Side-chain swaps in a minibinder against a bacterial ASCH domain protein

The target is a bacterial ASCH domain-containing protein.

Target sequence: MSSLTPEEFWDLYEETLDEKLDHPHIEISIAGNAEIADELLALYLSGKKSAGSGLVKDYELAGDPLPEVDNFWIILDSKNNPRCIVKTIAVEINKFSDISKKIAEAEGEGDLSVEYWKKAHRDFFTPYLNDWGIVDLDDEDVVTEFYEVVFQK

Starting binder: QRLSLNELRRRAKEELAEAARRGLLDLDVIREIALKYGVMIRSVRAEDEDGELAYEFRLGFDPYFPEQ

Co-folded model of the target and the binder:
Amino acid sequence: MSSLTPEEFWDLYEETLDEKLDHPHIEISIAGNAEIADELLALYLSGKKSAGSGLVKDYELAGDPLPEVDNFWIILDSKNNPRCIVKTIAVEINKFSDISKKIAEAEGEGDLSVEYWKKAHRDFFTPYLNDWGIVDLDDEDVVTEFYEVVFQK
Amino acid sequence: QRLSLNELRRRAKEELAEAARRGLLDLDVIREIALKYGVMIRSVRAEDEDGELAYEFRLGFDPYFPEQ
């Protein structure tokens, strides 16, 4: 009763719209770590997080398309209950060295500084740079999606 | 002994595919696989030509930072 499938949750969102969407691109984001999943959800629901970033190289090596405006994400809590839907409203590509304070603040992490953002990302990626053929992370392209929460329960 | 991120992605895809072939794939299994390999799993639902639901999995790495 209290637990909806992602499809049922999407249907509730669609009922709020004036028109049904024509073949929307909908993804379900699943983080394996329960605390991370609940922390990310809380950041979205509070409005502290309105953006997310990844390396363009990651998409390229995976053979995945880059994110696009009008893509949707259903965000689950750690118990796999859908809790909000975010819509990508803008996409930016910037060099890692050029990440702006706007982006760091929108991602909602740590003290919201560019320095915190860069350290965290560098620490995460440094062990893997050679495997991806990355000589200098500062020169790599970062793709950032900016989100709007369009539905929540 | 550290596996490359591409190898982690490949192994996660193999486990997802095996679970699907055995009819065991659900959100809990997907989360367990995501945890095992340290990947963010994105699931895109699509219909095949026969109208049956099929899943595409896109696996990425998200350095979200609960700190040290």

Every structure and every effect on binding described here is a computed prediction, not a measurement.

Trial 1 makes the swap V44K in the binder's first strand, where Val44 rests against the target's His25 and Glu27. Once it is made, the predicted interaction is about the same. Lysine keeps the Glu27 contact, but the opposite charges form no salt bridge. The start remains the best design so far, and only swaps that improve on it are carried forward.

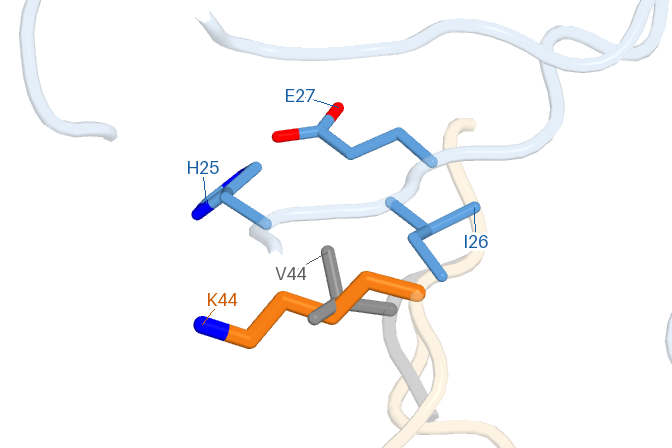
V44K beside target His25, Ile26 and Glu27, with the old side chain gray, the new one orange and target residues blue. Each close-up shows one of several predicted models, with close polar atoms joined by dashes; the text follows the consensus of the predictions, so the two can differ.

Trial 2, Y64H, changes a loop tyrosine that touches target Ile36, Leu40, Leu43 and Glu109 and hydrogen-bonds to Glu39. Should the binder carry this swap, its affinity is expected to hold steady. Histidine lies on a different target patch, including Trp73 and Ile75, and hydrogen-bonds to Tyr44, perhaps trading one set of contacts for a comparable one.

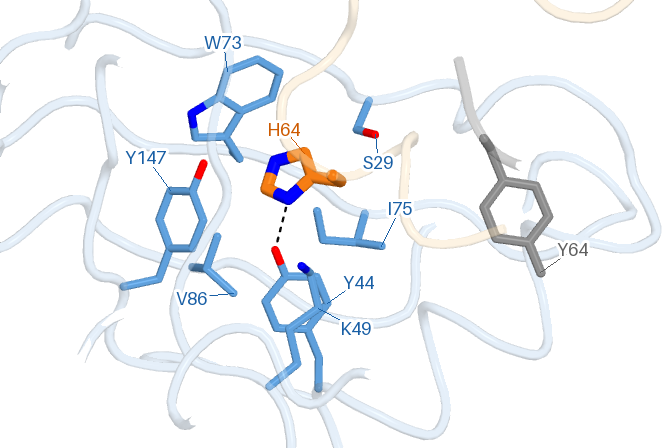
Y64H near target Tyr44, Trp73 and Ile75, with the old binder laid onto the new pose.

Trial 3 combines L3Y and F61M, both in loops. Binder Leu3 has no lasting contact, while Phe61 touches target Phe124 and Trp132 and hydrogen-bonds through its backbone to Asp58. Predicted binding stays put. Tyr3 remains free, and Met61 loses the hydrogen bond but touches all three partners plus target Tyr128, so methionine seems an adequate hydrophobic substitute.

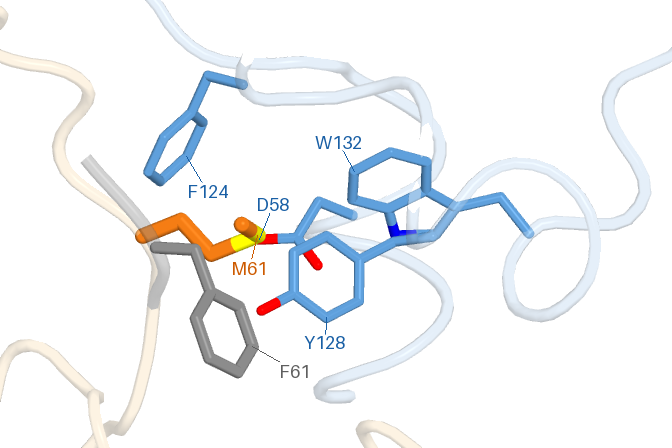
F61M with target Asp58, Phe124, Tyr128 and Trp132.

Trial 4 makes A34K, R42K and R58Q. Ala34, in the binder's second helix, grazes target Ile30 and Gly32. On the strands, Arg42 contacts target Tyr59 and Trp73, and Arg58 contacts target Asp64 and Pro65. The set is worth a look, because it greatly impairs modelled binding. The binder can no longer be placed reliably. Lysine may crowd position 34, but no single swap can be blamed.

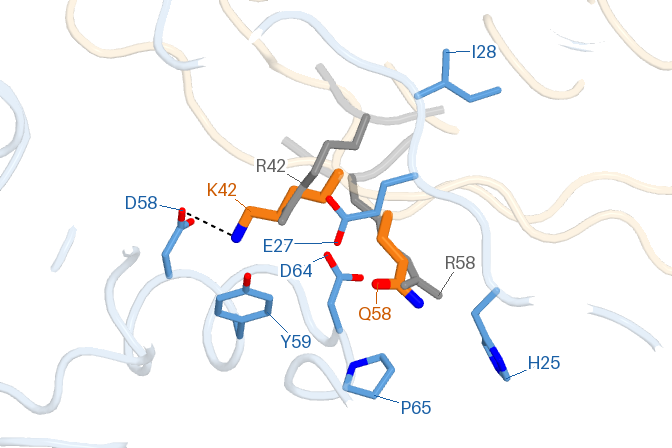
R42K and R58Q near target Glu27, Tyr59, Asp64 and Pro65.

Trial 5, R45L, replaces a first-strand arginine that forms a salt bridge with target Glu7. With this swap, the complex is predicted to form about as readily. Leucine lies against target Ile26 and pairs with its backbone, which may offset the lost bridge.

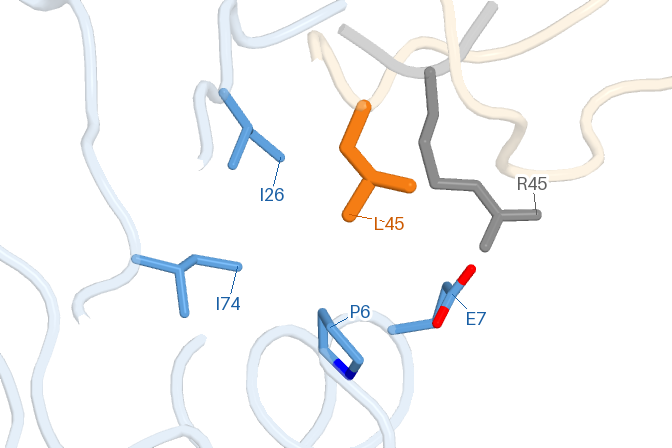
R45L with target Pro6, Glu7, Ile26 and Ile74.

Trial 6 pairs R58P with F65L. Binder Arg58 touches target Asp64 and Pro65, and the loop residue Phe65 touches target Glu109, Ala120, His121 and Phe124. Once both swaps are made, the predicted interaction is severely undermined. No dependable arrangement emerges. Proline lacks a backbone NH and may disrupt the second strand, though its effect is not isolated.

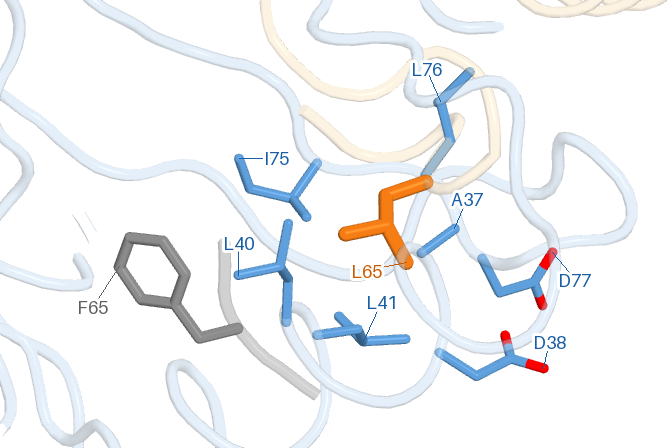
F65L laid onto the earlier design's pose, near target Leu40, Leu41, Ile75 and Leu76.

Trial 7, L5D, changes a first-helix leucine lying against target Tyr128 and Trp132. Should the binder carry it, its computed affinity falls sharply. Its placement becomes uncertain, probably because a carboxylate is costly to bury against aromatic rings.

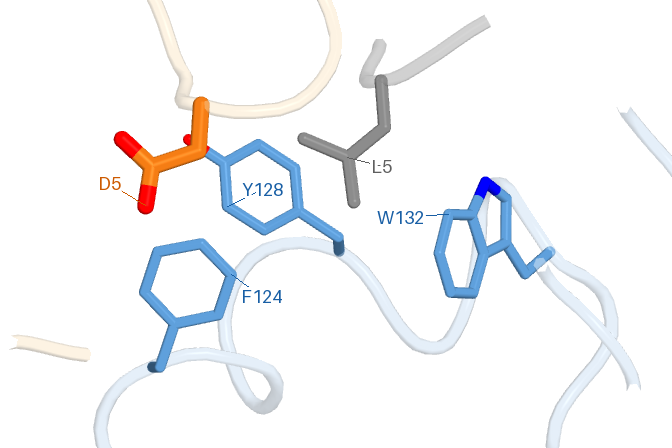
L5D laid onto the earlier design's pose, near target Phe124, Tyr128 and Trp132.

Trial 8 makes L3F, R9H and A34S. Binder Leu3 has no regular partner, Ala34 skims target Ile30 and Gly32, and first-helix Arg9 forms a salt bridge with target Asp58 and touches Ala62. Predicted binding goes down. There is no trustworthy pose to inspect, but losing the bridge is one plausible cause.

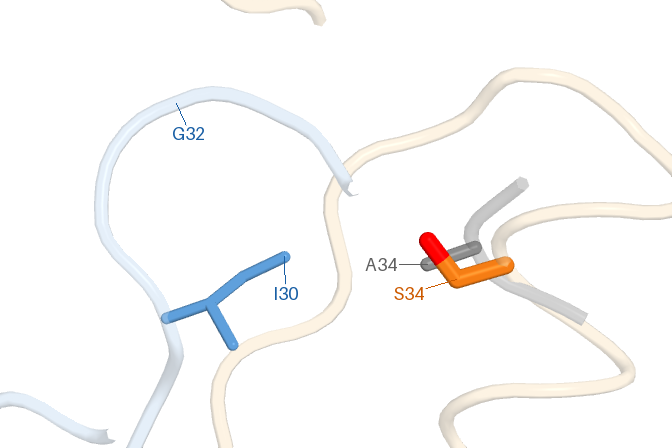
A34S with target Ile30 and Gly32.

Trial 9 combines R2K, I41F and S43N. Binder Arg2, in a loop, touches target Pro127 and Tyr128, while first-strand Ile41 and Ser43 pair backbone to backbone with target Ile30 and Ile28. This set deserves a look, as it impairs predicted binding. The docking is left unresolved. Larger side chains might disturb the strand pairing, but the three effects cannot be separated.

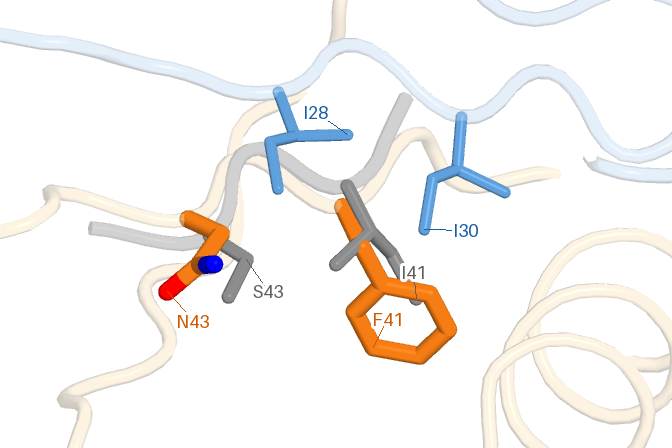
S43N and I41F with target Ile28 and Ile30.

Trial 10, L5E, returns to the leucine on target Tyr128 and Trp132. Upon this swap, the complex is expected to form less readily. Again no pose is convincing. The penalty is milder than with aspartate, perhaps because the longer glutamate can hold its charge farther from the rings.

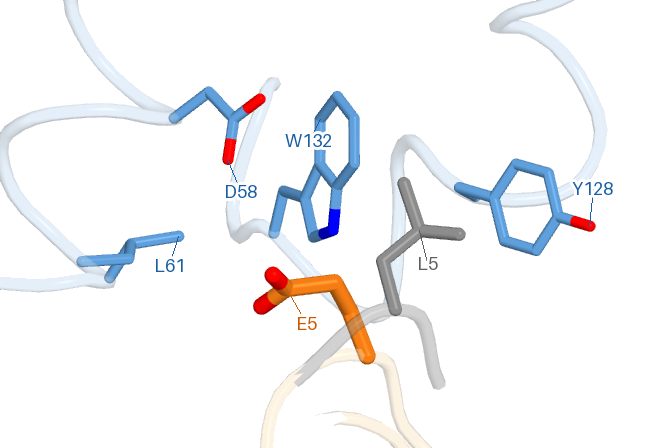
L5E with target Asp58, Leu61, Tyr128 and Trp132.

Trial 11, F61P, replaces the loop phenylalanine that touches target Phe124 and Trp132 and hydrogen-bonds to Asp58. Once it is made, the predicted interaction is strengthened, giving a new best design so far. Proline gives up the hydrogen bond but lies against target Asp58, Phe124, Tyr128 and Trp132. Methionine reaches the same residues without a gain, so the benefit may come from proline stiffening the loop.

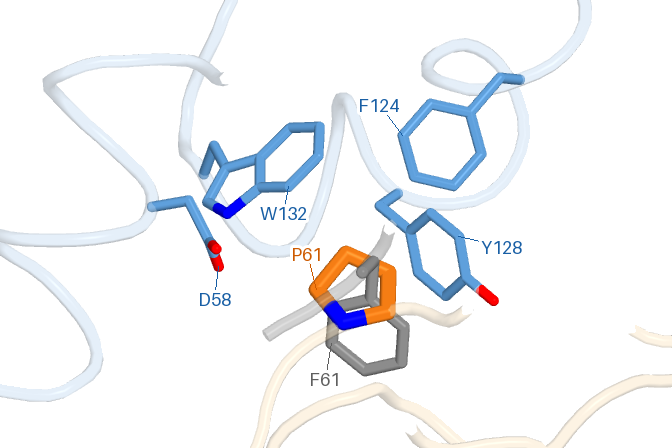
F61P with target Asp58, Phe124, Tyr128 and Trp132.

Trial 12 adds R58K to the Pro61 design, at the arginine touching target Asp64 and Pro65. Should the binder carry it, predicted affinity holds steady. Lysine retains only the Asp64 contact, suggesting that the one with Pro65 matters little. The swap is set aside.

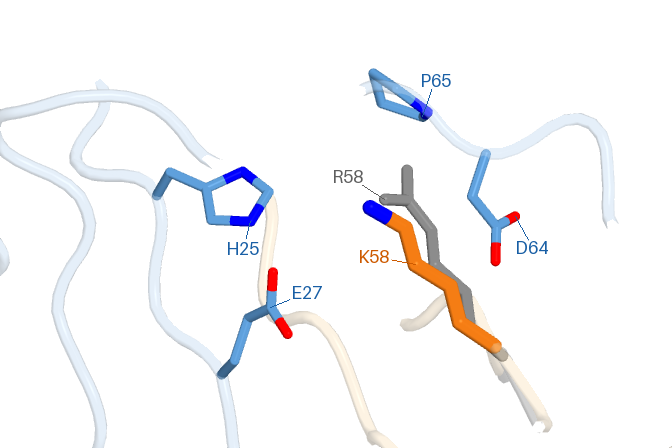
R58K with target His25, Glu27, Asp64 and Pro65.

Trial 13 makes L59V and F65A. Second-strand Leu59 only brushes target Ala62, and in this design binder Phe65 has no persistent contact. Modelled binding goes up, and both swaps are kept. Neither new residue consistently touches the target, and binder Leu27 loses its contact with target Leu76, so the contacts do not explain the gain.

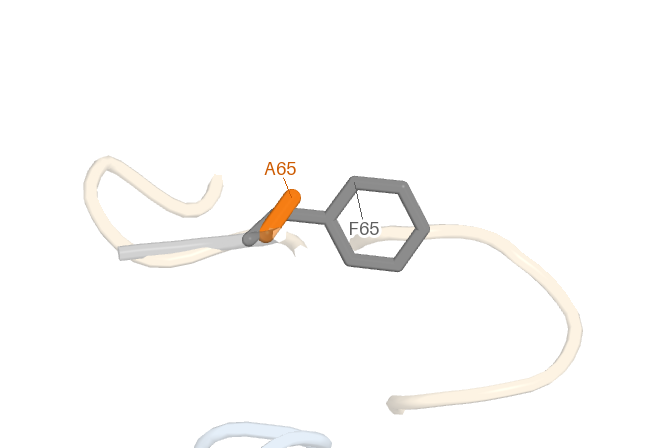
F65A, with no target residue close enough to be drawn.

Trial 14 changes three strand arginines through R42V, R45W and R58L. Binder Arg42 now forms salt bridges with target Glu27 and Asp64 and touches Ser29 and Trp73. Arg45 pairs with the backbone of target Ile26, while Arg58 bridges to target Glu27 and touches Asp64 and Pro65. The combination is worth a look, because it improves predicted binding, and all three swaps are carried forward.

Val42 now rests on target Glu27 and Ser29, and Leu58 on target Asp64. Trp45 keeps the backbone pairing and spreads over target Glu7, Trp10, Ile26 and Ile28. Among other shifts, binder Asp62 gains a hydrogen bond to target Asn33. Burying more nonpolar surface may outweigh the lost salt bridges, though the credit belongs to the group.

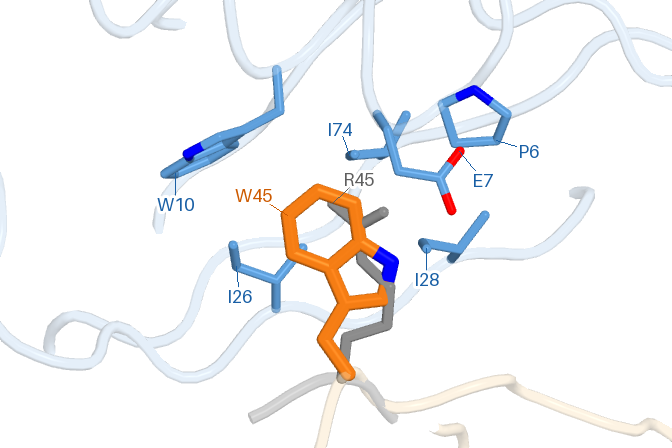
R45W with target Glu7, Trp10, Ile26 and Ile28.

Trial 15 pairs V42H with D62W. Binder Val42 touches target Glu27 and Ser29, and the loop residue Asp62 hydrogen-bonds to target Asn33. With these swaps, the complex is predicted to form less readily. Yet His42 hydrogen-bonds to target Ser29, and Trp62 keeps a bond to Asn33 while reaching target Ala31, Ile36, Phe124 and Tyr128. These contacts offer no clear reason for the loss.

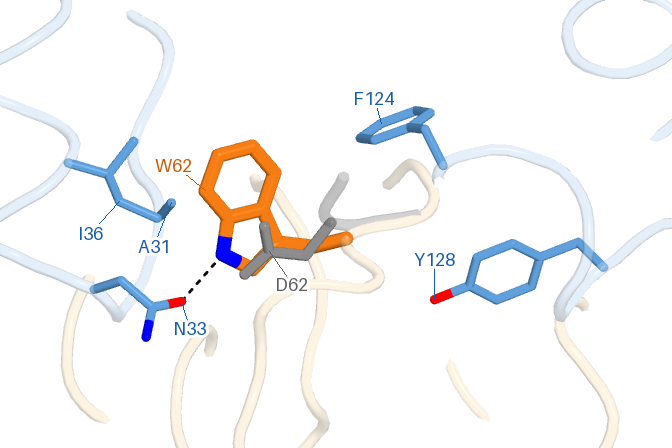
D62W with target Ala31, Asn33, Ile36, Phe124 and Tyr128.

Trial 16 makes R9E and V42L, changing the arginine bridged to target Asp58 and the valine on target Glu27 and Ser29. Once both are made, the modelled interaction is greatly weakened. The binder adopts a different pose in which neither new residue holds a contact. Repulsion between binder Glu9 and target Asp58 is a likely contributor, although Leu42 may also matter.

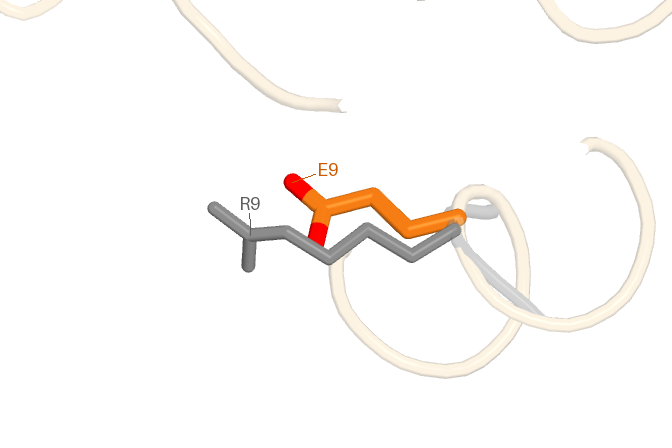
R9E, with the old binder laid onto the new pose and no target residue close enough to be drawn.

Trial 17 combines L27G and V44L. Second-helix Leu27 touches target Pro6, Leu76 and Asn80, and binder Val44 touches target His25. Should the binder carry both swaps, its expected affinity is about unchanged, so neither is kept. Leu44 still meets His25, but Gly27 scarcely reaches Asn80, and binder Asp28 and Arg31 lose their hydrogen bonds to it. That edge of the interface appears to contribute little.

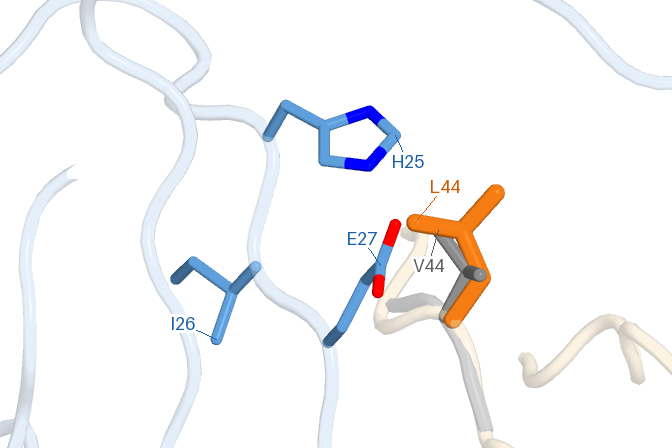
V44L with target His25, Ile26 and Glu27.

The best design overall comes from trial 14. It carries R42V, R45W, R58L, L59V, F61P and F65A, and is predicted to bind far better than the start, with a confidently modelled interface.

Final binder: QRLSLNELRRRAKEELAEAARRGLLDLDVIREIALKYGVMIVSVWAEDEDGELAYEFLVGPDPYAPEQ

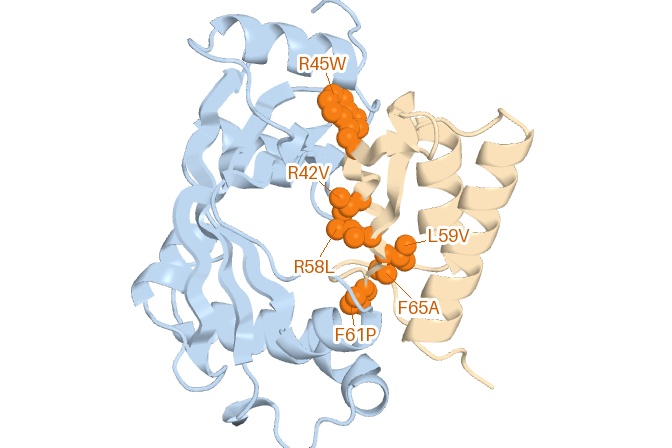
The final complex, with the target pale blue, the binder pale orange and side chains that differ from the start as orange spheres.

For this target, the predictions favor nonpolar binder residues on the aromatic patch of Phe124, Tyr128 and Trp132: leucine at position 5 and proline at 61. Nearby, they favor keeping binder Arg9 opposite target Asp58. They also favor a first strand that pairs through positions 43 and 45 with the backbone of target Ile28 and Ile26. As a set, valine at 42, tryptophan at 45 and leucine at 58 are preferred to arginines, and the smaller Val59 and Ala65 are preferred as a pair.

Binder positions 27, 44 and 64 appear to tolerate the swaps tried. The predictions most clearly disfavor an acidic residue at 5. On the weaker evidence of combined swaps, they also argue against replacing Arg9, placing lysine at 34 or proline at 58, and enlarging the side chains at 41, 43 or 62.